# Reading an Antibody Interface on a YCII-Related Domain, Edit by Edit

The antibody covers a patch where a helix, the loop before it and a neighboring strand meet. The target is the YCII-related domain-containing protein from Fundidesulfovibrio, and the sequence shown may be only one domain of it. Every structure and binding outcome here is a computer prediction from modelled interfaces; none has been measured.

Target sequence: MQADQTYLMLFEPNRPDFLQTMTDEERSVMTAHGAHCRELAAQGRVVLLGVCTDGAYGVLVFRAQSPEESRAFFEADPAVRAGIVTPRLHPFQVAMP

Starting antibody, heavy-chain and light-chain variable domains: VH: QVQLVQSGAEVKKPGSSVKVSCKASGGTSITHGISWVRQAPGQGLEWMGWILTFFDVANYAQKFQGRVIITADESSNTAYMELNSLKSEDTAVYYCAKNHYKKIKKKNNNGLEMKTIWGQGTMVTVSS VL: DIVLTQTPLSLPVSLGDQASISCRSSQSLQNKYGITYLHWYLQKPGQSPKLLIYKVSNRASGVPDRFSGSGSGTDFTLKISRVEAEDLGVYFCSQETETMQLTFGAGTKLELK

Folding the sequences together gives this model.
Amino acid sequence: MQADQTYLMLFEPNRPDFLQTMTDEERSVMTAHGAHCRELAAQGRVVLLGVCTDGAYGVLVFRAQSPEESRAFFEADPAVRAGIVTPRLHPFQVAMP
Amino acid sequence: QVQLVQSGAEVKKPGSSVKVSCKASGGTSITHGISWVRQAPGQGLEWMGWILTFFDVANYAQKFQGRVIITADESSNTAYMELNSLKSEDTAVYYCAKNHYKKIKKKNNNGLEMKTIWGQGTMVTVSS
Amino acid sequence: DIVLTQTPLSLPVSLGDQASISCRSSQSLQNKYGITYLHWYLQKPGQSPKLLIYKVSNRASGVPDRFSGSGSGTDFTLKISRVEAEDLGVYFCSQETETMQLTFGAGTKLELK
Repeated sequence: MQADQTYLMLFEPNRPDFLQTMTDEERSVMTAHGAHCRELAAQGRVVLLGVCTDGAYGVLVFRAQSPEESRAFFEADPAVRAGIVTPRLHPFQVAMP
Repeated sequence: QVQLVQSGAEVKKPGSSVKVSCKASGGTSITHGISWVRQAPGQGLEWMGWILTFFDVANYAQKFQGRVIITADESSNTAYMELNSLKSEDTAVYYCAKNHYKKIKKKNNNGLEMKTIWGQGTMVTVSS
Repeated sequence: DIVLTQTPLSLPVSLGDQASISCRSSQSLQNKYGITYLHWYLQKPGQSPKLLIYKVSNRASGVPDRFSGSGSGTDFTLKISRVEAEDLGVYFCSQETETMQLTFGAGTKLELK
């Protein structure tokens, strides 16, 4: 049995005041990013999805069957591929729901 | 050319609700970062709230917390503002608006030009 | 809560006059990156507001050189060097917090004497 492991992904915008100053191109990428996260949620794999309202980070806590699978999600993310956020991916343990 | 087209005028009784739509046409998706602003007759502008649609996160002015719901439907490229428990003082023109930024070369504002797009406004009249 | 106080509320002018409108904030509008999101809009009767000046002093696209904005901290000014008929209407200042909450001034009506 491949046990699902939990991962933390942080999305740090590449410039100050990103949420306040998004271009239309960046908004389109963020729409695709949202769809990417919702697809993961439809598979029952999302523990938490959130955003700092001051724009510091987007936060995704999710399950994957292997480190390779978690990296594949990381590399496929439209916001990461477009280079508008800097992602950080870490193994993660939920202490409280 | 991106335009915001709002639903038509409404006449409502006190205690009821209104839901105003704001549809983008002519370009990019508009469901990201829509603000709602109202203007009572002869009065100034009053911000009601904002939505970040890629995470379905809304932020509301304190005055409207608990009465306003801002949503968006990406498939129809339409944002919505619903105001509940209407009172006569809610009589106003309701606007949707989008700020966006365009990259520019050699300008002293971090290389970004601000643009705004406002809907035509929706008159909501609350009377008995 | 941030309050923007505009003065004057009514500004009667003749065409060709210089006009000056003040917007004063209850607290500094400079954010943690040193940026000030203070904007100016013009609303003509029966129309939606239109952006004139963003981030204190930047003219929006298509806005004539006769419009200028200045200020810092809590004290901001919009100037029109030579008023034309198309400039008549209500001017609003606006600010945006780092959490994207907006505030508007009460407006200044620029009207003919």

Numbering runs sequentially along each chain, so antibody positions may differ from standard schemes.

On the target, the patch includes greasy side chains (L19, M22, M30, L49, V51), polar ones (Q20, T21, T31, H33) and charged ones (D17, D24, R27, R38). In the starting model, heavy-chain CDR-H1 meets R27, CDR-H2 reaches the M30, H33 and V51 region, and CDR-H3 sits by D24 and T21. The light chain covers P16, D17, L19 and Q20. This starting antibody is the first incumbent, the design each edit must beat.

## 1. Heavy-chain K to R at position 103, light-chain Y to V at position 33

With K to R at heavy-chain position 103 (CDR-H3) and Y to V at light-chain position 33 (CDR-L1), predicted affinity decreases, so the incumbent stays. K103 made only slight contact with target T23; R103 pairs with E26 but also sits near R15, another positive charge. Light-chain Y33 rested on P16 and D17, while V33 keeps only P16. The smaller, non-aromatic side chain may contribute to the loss, but the two edits cannot be separated.

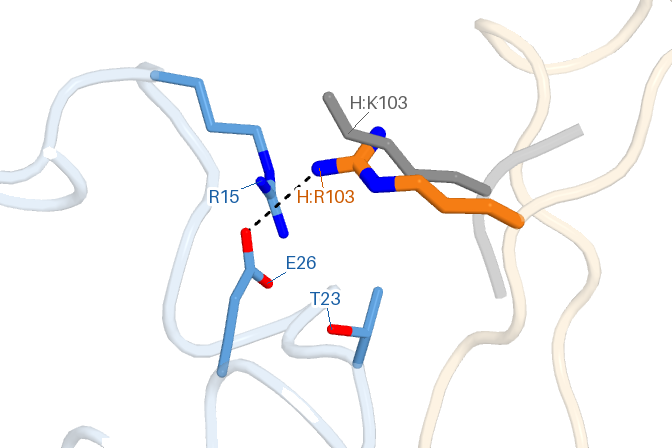
Heavy-chain K to R at position 103 near target R15, T23 and E26, with the old side chain gray, the new one orange and the target blue. These views use one predicted model apiece and draw its polar contacts as dashes; some don't hold up in repeat predictions, and the text doesn't count them.

## 2. Heavy-chain H to N at position 32

Changing H to N at heavy-chain position 32, in CDR-H1, leaves predicted affinity about the same, and the incumbent stays. H32 lies against target R27, hydrogen-bonds with it through both backbone and side chain, and also bonds to T31. N32 keeps the backbone bond and the R27 contact but loses the other two bonds. Those polar contacts are probably not decisive here.

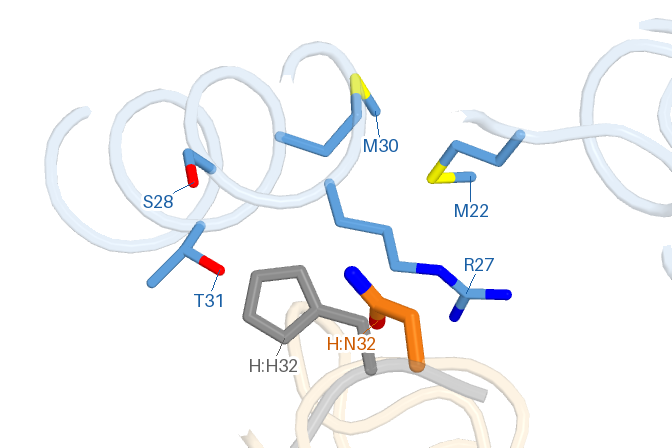
Heavy-chain H to N at position 32, beside target R27 and T31.

## 3. Heavy-chain H to G at position 32

The same position now goes from H to G, removing the side chain altogether; the prediction again shows no clear change, and the incumbent stays. G32 only grazes M22 and R27. Neighboring heavy-chain T31 takes up contact with R27, including a backbone hydrogen bond, which may offset what H32 gave up.

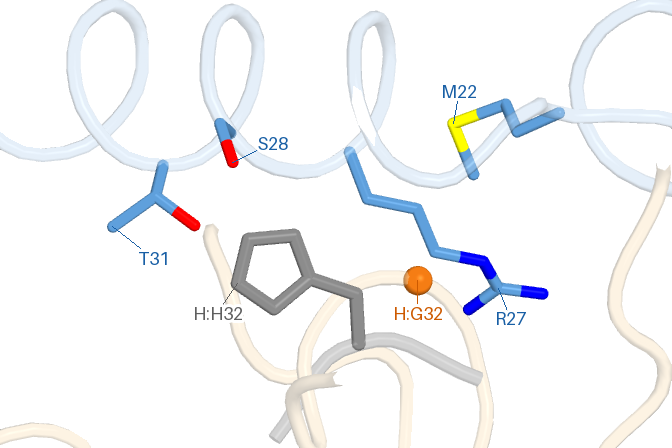
Heavy-chain H to G at position 32, beside target M22 and R27.

## 4. Heavy-chain H to S at position 32

An edit of H to S at heavy-chain position 32 comes out level with the incumbent, which is kept. The small polar S32 retains a hydrogen bond to R27 but not the bond to T31, and light-chain Y33 loses its contact with D17. Across the three replacements tried so far, this position looks tolerant.

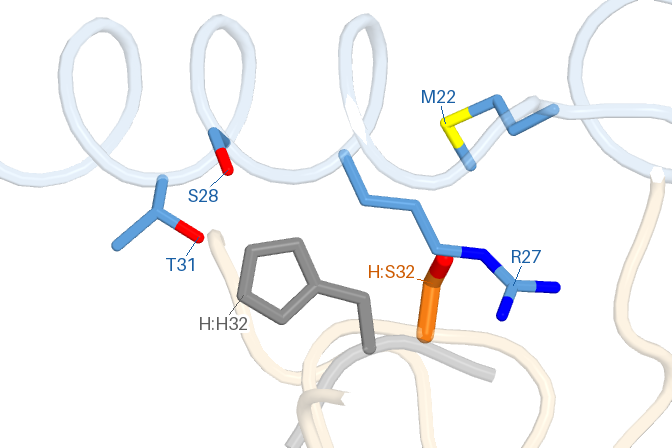
Heavy-chain H to S at position 32, beside target R27 and T31.

## 5. Heavy-chain S to K at position 29

Here S becomes K at heavy-chain position 29, in CDR-H1, and the expected effect is negligible; the incumbent stays. Neither side chain holds a lasting contact with the target, so the added positive charge has no clear partner. Heavy-chain F55 gains a contact with G34, with no visible benefit.

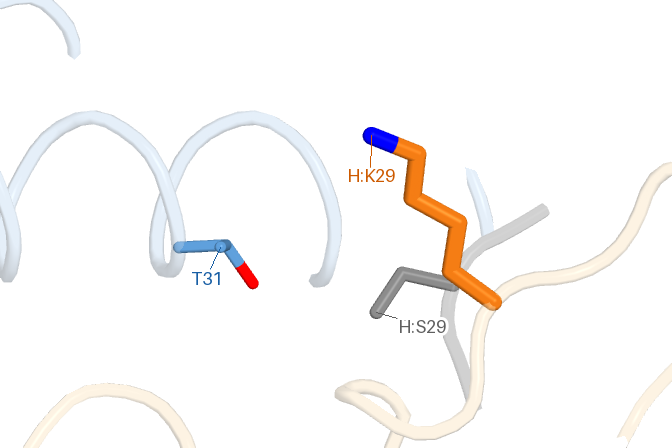
Heavy-chain S to K at position 29, with target T31 nearby.

## 6. Heavy-chain G to A at position 33 and L to V at position 112

This step pairs G to A at heavy-chain position 33 (CDR-H1) with L to V at position 112 (CDR-H3), and the prediction puts it level with the incumbent, which remains. G33 had grazed R27, and L112 had lightly met R15, T21 and T23; both replacements lose those slight contacts. Nearby, H32 loses its backbone bond to R27 but meets M22, and W50 reaches T53. These small gains and losses may cancel.

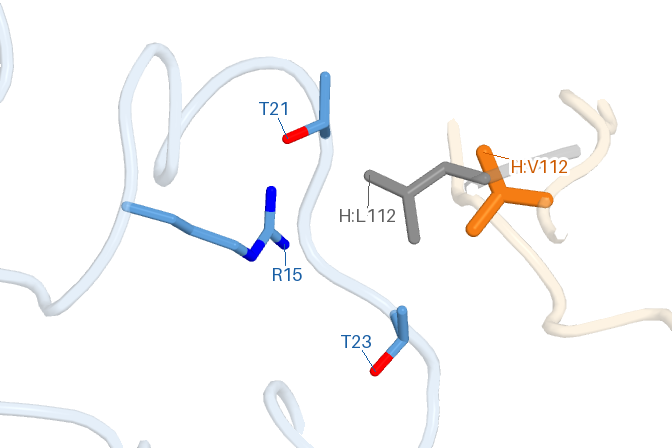
Heavy-chain L to V at position 112, near target R15, T21 and T23.

## 7. Heavy-chain Y to F at position 101, light-chain E to L at position 98

Combining Y to F at heavy-chain position 101 (CDR-H3) with E to L at light-chain position 98 (CDR-L3) is expected to hurt, and the incumbent stays. Y101 covers Q20 and T21 and shares a backbone-to-backbone hydrogen bond with M22; E98 lightly meets Q20, T53 and D54. The edited complex is not modelled reliably enough to read new contacts. Both edits swap polarity for grease beside polar residues, a possible but unproven cause.

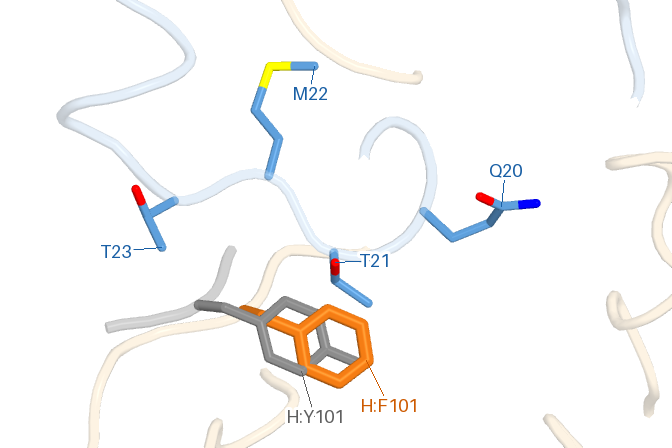
Heavy-chain Y to F at position 101, around target Q20, T21 and M22.

## 8. Heavy-chain K to N at position 102

Replacing K with N at heavy-chain position 102, in CDR-H3, makes no real difference to predicted affinity, and the incumbent is retained. Neither residue engages the target steadily, so losing the positive charge probably costs little. F55 again picks up G34, and again nothing follows from it.

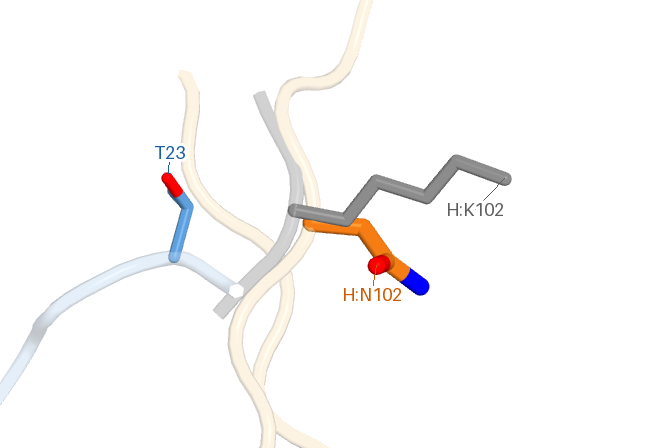
Heavy-chain K to N at position 102, with target T23 nearby.

## 9. Heavy-chain S to R at position 29, F to K at position 54 and F to L at position 55

Three heavy-chain edits, S to R at position 29 in CDR-H1 and F to K at 54 and F to L at 55 in CDR-H2, together come out behind in the prediction; the incumbent stays. F54 rests on M22 and M30, and F55 on H33, L49 and V51. The new model is too uncertain to show what replaces them. A charged K is a poor match for the two methionines, which may matter, though the edits were not separated.

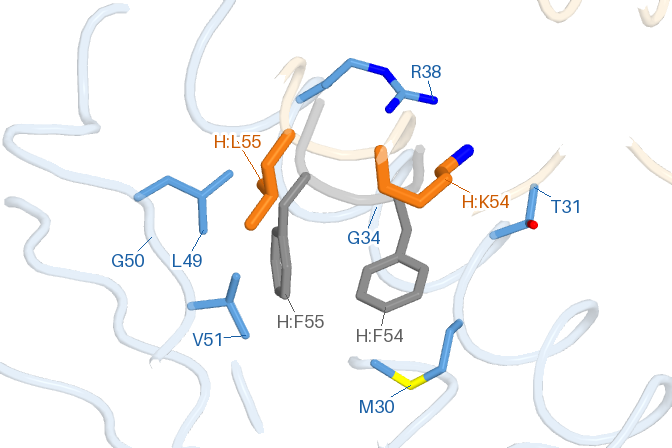
Heavy-chain F to K at position 54 and F to L at position 55, near target M30, L49 and V51.

## 10. Heavy-chain H to Q at position 100

With H to Q at heavy-chain position 100, in CDR-H3, predicted affinity barely moves, and the incumbent stays. H100 both hydrogen-bonds to D24 and rests against it. Q100 keeps the bond, which may be enough to hold the design level, while Y101 gains contact with T23.

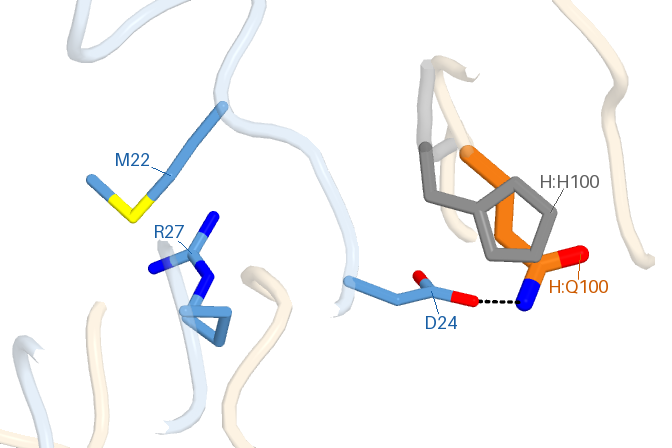
Heavy-chain H to Q at position 100, beside target D24.

## 11. Heavy-chain F to Y at position 55, light-chain Y to H at position 33

Putting F to Y at heavy-chain position 55 (CDR-H2) together with Y to H at light-chain position 33 (CDR-L1) comes out ahead in the prediction, so this pair becomes the new incumbent. Y55 keeps F55's contacts with H33, L49 and V51, adds G50, and gains a hydrogen bond to H33. Light-chain H33 touches P16 but gives up D17. The hydroxyl of Y, which F lacks, is a plausible source of the gain, but no step isolates it.

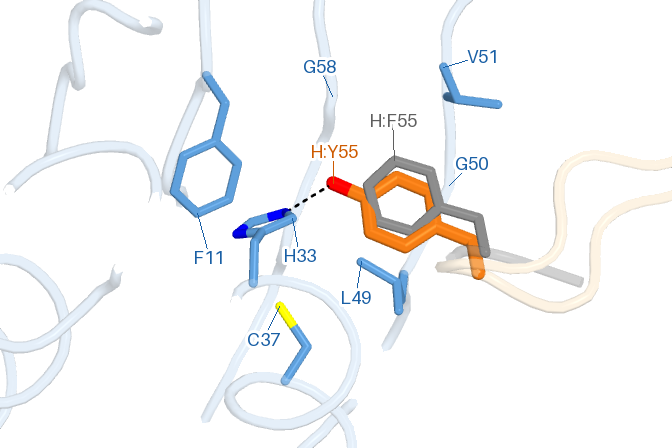
Heavy-chain F to Y at position 55, around target H33, L49, G50 and V51.

## 12. Heavy-chain F to L at position 54 and Y to I at position 55

Now F to L at heavy-chain position 54 joins Y to I at position 55, and the pair is expected to hurt; the incumbent stays. F54 touches M22 and M30 and has a backbone bond to R38, whereas L54 keeps only M30. I55 holds V51 but loses the H33 bond and the contacts with H33, L49 and G50. Replacing two aromatic side chains with smaller ones probably gives up too much contact.

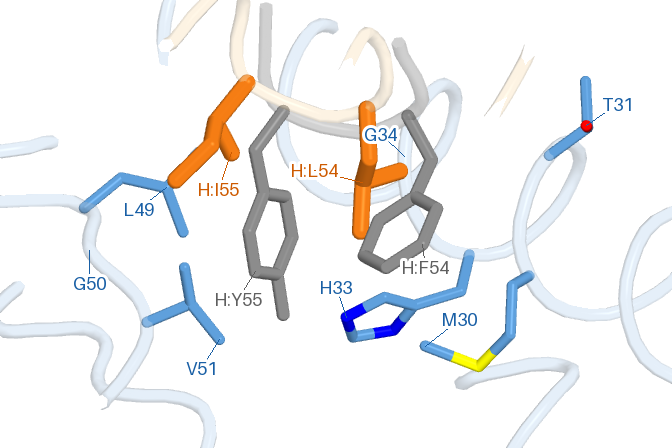
Heavy-chain F to L at position 54 and Y to I at position 55, near target M30, H33 and V51.

## 13. Heavy-chain H to D at position 100

Swapping H for D at heavy-chain position 100 yields a prediction about equal to the incumbent, which stays. H100 bonds to D24; D100 instead sits near that matching negative charge while forming a salt bridge with R27. Repulsion and attraction may roughly balance.

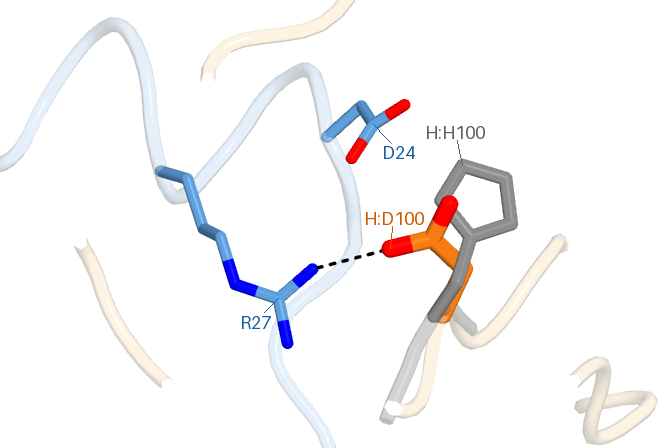
Heavy-chain H to D at position 100, between target D24 and R27.

## 14. Heavy-chain T to I at position 31 and Y to I at position 55

Taken together, T to I at heavy-chain position 31 (CDR-H1) and Y to I at position 55 leave predicted affinity about the same, and the incumbent remains. I31 loses T31's slight touch on R27. I55 again keeps only V51, and F54 lets go of M22. The contacts do not explain why so little changes. Y55 is evidently not indispensable in this pairing, even though I55 was part of the weaker step 12.

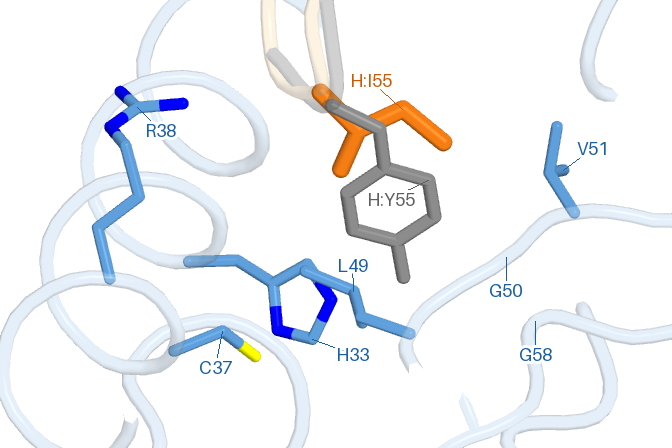
Heavy-chain Y to I at position 55, near target H33, L49, G50 and V51.

## 15. Heavy-chain G to I at position 33

Alone, G to I at heavy-chain position 33 is expected to help, and the edited design becomes the new incumbent. G33 had no lasting target contact; I33 lightly touches L19. Elsewhere, W50 reaches T53 and light-chain E96 bonds to Q20. A greasy side chain near L19 is a sensible match, but so light a touch may not account for the whole gain.

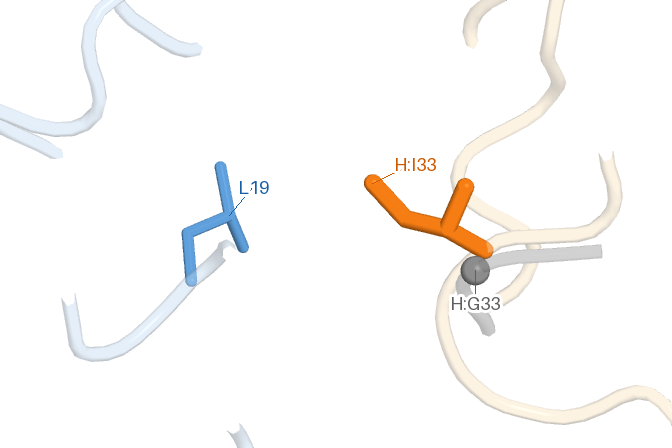
Heavy-chain G to I at position 33, beside target L19.

## 16. Heavy-chain Y to H at position 101, K to P at position 103 and T to S at position 116

Three CDR-H3 edits, Y to H at heavy-chain position 101, K to P at 103 and T to S at 116, produce no clear predicted change, so the incumbent stays. H101 keeps Y101's contact with T21, P103 makes a fuller contact with T23 than K103 did, and position 116 stays clear of the target either way. The preserved T21 contact fits the level result.

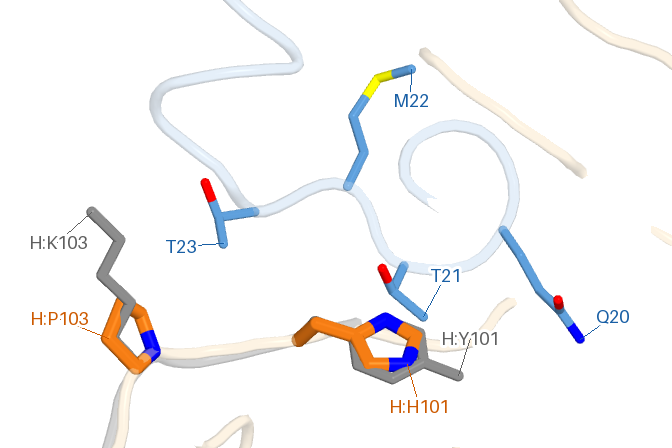
Heavy-chain Y to H at position 101 and K to P at position 103, near target T21 and T23.

## 17. Heavy-chain S to W at position 29, light-chain Y to L at position 37 and T to Q at position 97

In this step S becomes W at heavy-chain position 29, Y becomes L at light-chain position 37 (CDR-L1) and T becomes Q at light-chain position 97 (CDR-L3); predicted affinity decreases, and the incumbent stays. Y37 bonds to D17 and covers D17, Q20 and T21, but L37 retains only Q20. W29 and Q97 add little, touching R27 and Q20 lightly. I33 gains L19 as L52 loses it, and E96 drops its Q20 bond. Because L cannot hydrogen-bond through its side chain, losing Y37 is a likely contributor, not a proven one.

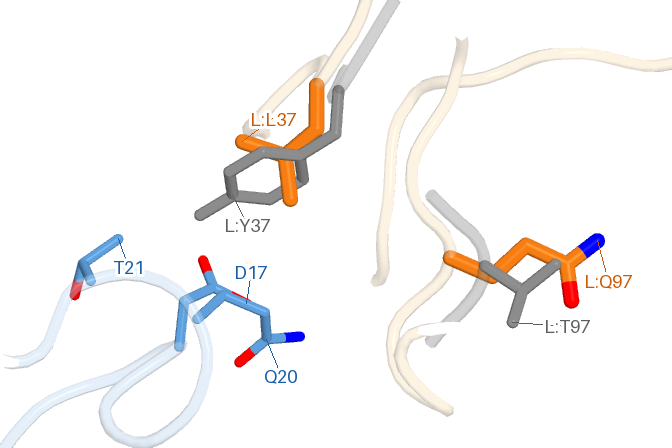
Light-chain Y to L at position 37 and T to Q at position 97, near target D17, Q20 and T21.

## 18. Heavy-chain H to G at position 32, Y to H at position 101 and T to S at position 116

The combination of H to G at heavy-chain position 32, Y to H at 101 and T to S at 116 comes out ahead in the prediction and becomes the new incumbent. H32 had bonded to the backbone of L19 and touched M22 and R27; G32 only brushes M22. H101 still meets T21, and position 116 remains out of contact. Meanwhile T31 reaches M30 and F54 reaches H33, though light-chain Y37 loses T21. Removing the bulk of H32 may let its neighbors settle closer, but the three edits share the credit.

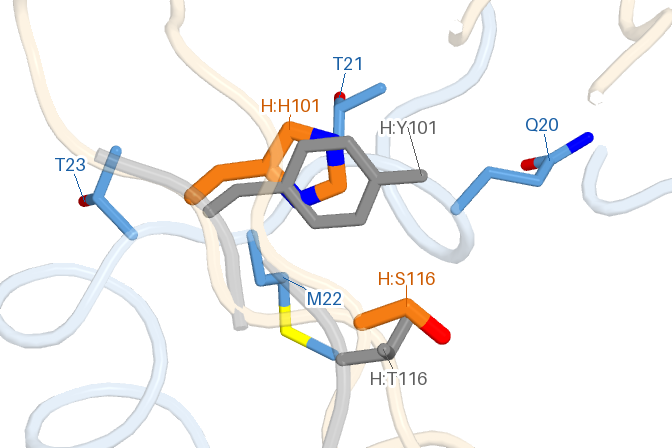
Heavy-chain Y to H at position 101 and T to S at position 116, near target T21 and T23.

## The design that results

The design from step 18 is the overall best, with a large predicted improvement over the start. It carries heavy-chain G32, I33, Y55, H101 and S116, and light-chain H33.

Final antibody, heavy-chain and light-chain variable domains: VH: QVQLVQSGAEVKKPGSSVKVSCKASGGTSITGIISWVRQAPGQGLEWMGWILTFYDVANYAQKFQGRVIITADESSNTAYMELNSLKSEDTAVYYCAKNHHKKIKKKNNNGLEMKSIWGQGTMVTVSS VL: DIVLTQTPLSLPVSLGDQASISCRSSQSLQNKHGITYLHWYLQKPGQSPKLLIYKVSNRASGVPDRFSGSGSGTDFTLKISRVEAEDLGVYFCSQETETMQLTFGAGTKLELK

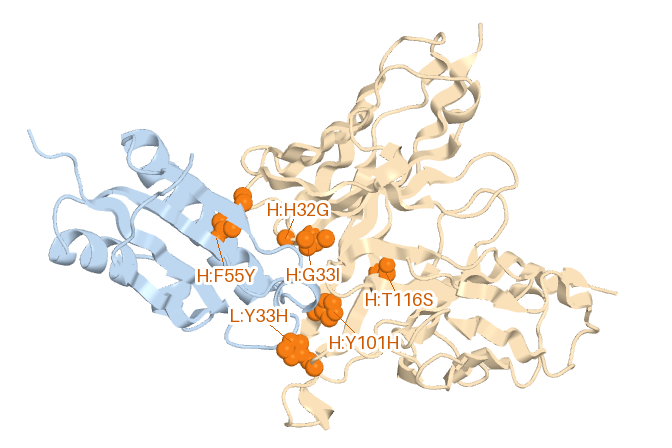
The whole final complex, with the target pale blue, the antibody pale orange and the side chains that differ from the start as orange spheres.

## What this target wants from a binder

The predictions favor an aromatic CDR-H2 tip. In the final model, heavy-chain F54 covers L19, M22, M30 and H33, while Y55 meets H33 and the L49 to V51 strand. Keep position 54 large and greasy: both steps that replaced F54 fell behind, though each also changed position 55. At 55, Y is a good choice, but I was tolerated once, so the case is softer.

In CDR-H1, I at position 33 has the clearest support, because it helped on its own; A, tested alongside another edit, did not. Position 32 tolerates N, S or G, and G belongs to the best design. In CDR-H3, position 100 accepts H, Q or D near D24 and R27. Position 101 does well with H against T21, while F appeared only in a losing pair.

On the light chain, Y37 is worth keeping for its bond to D17, and H33 suits the spot by P16, though neither was tested alone. Avoid placing a charge against M22 and M30, trimming both CDR-H2 aromatics at once, or spending edits on positions such as 29 and 102 that hardly meet the target. These are preferences of the predictions, and only an experiment can show whether the antibody binds.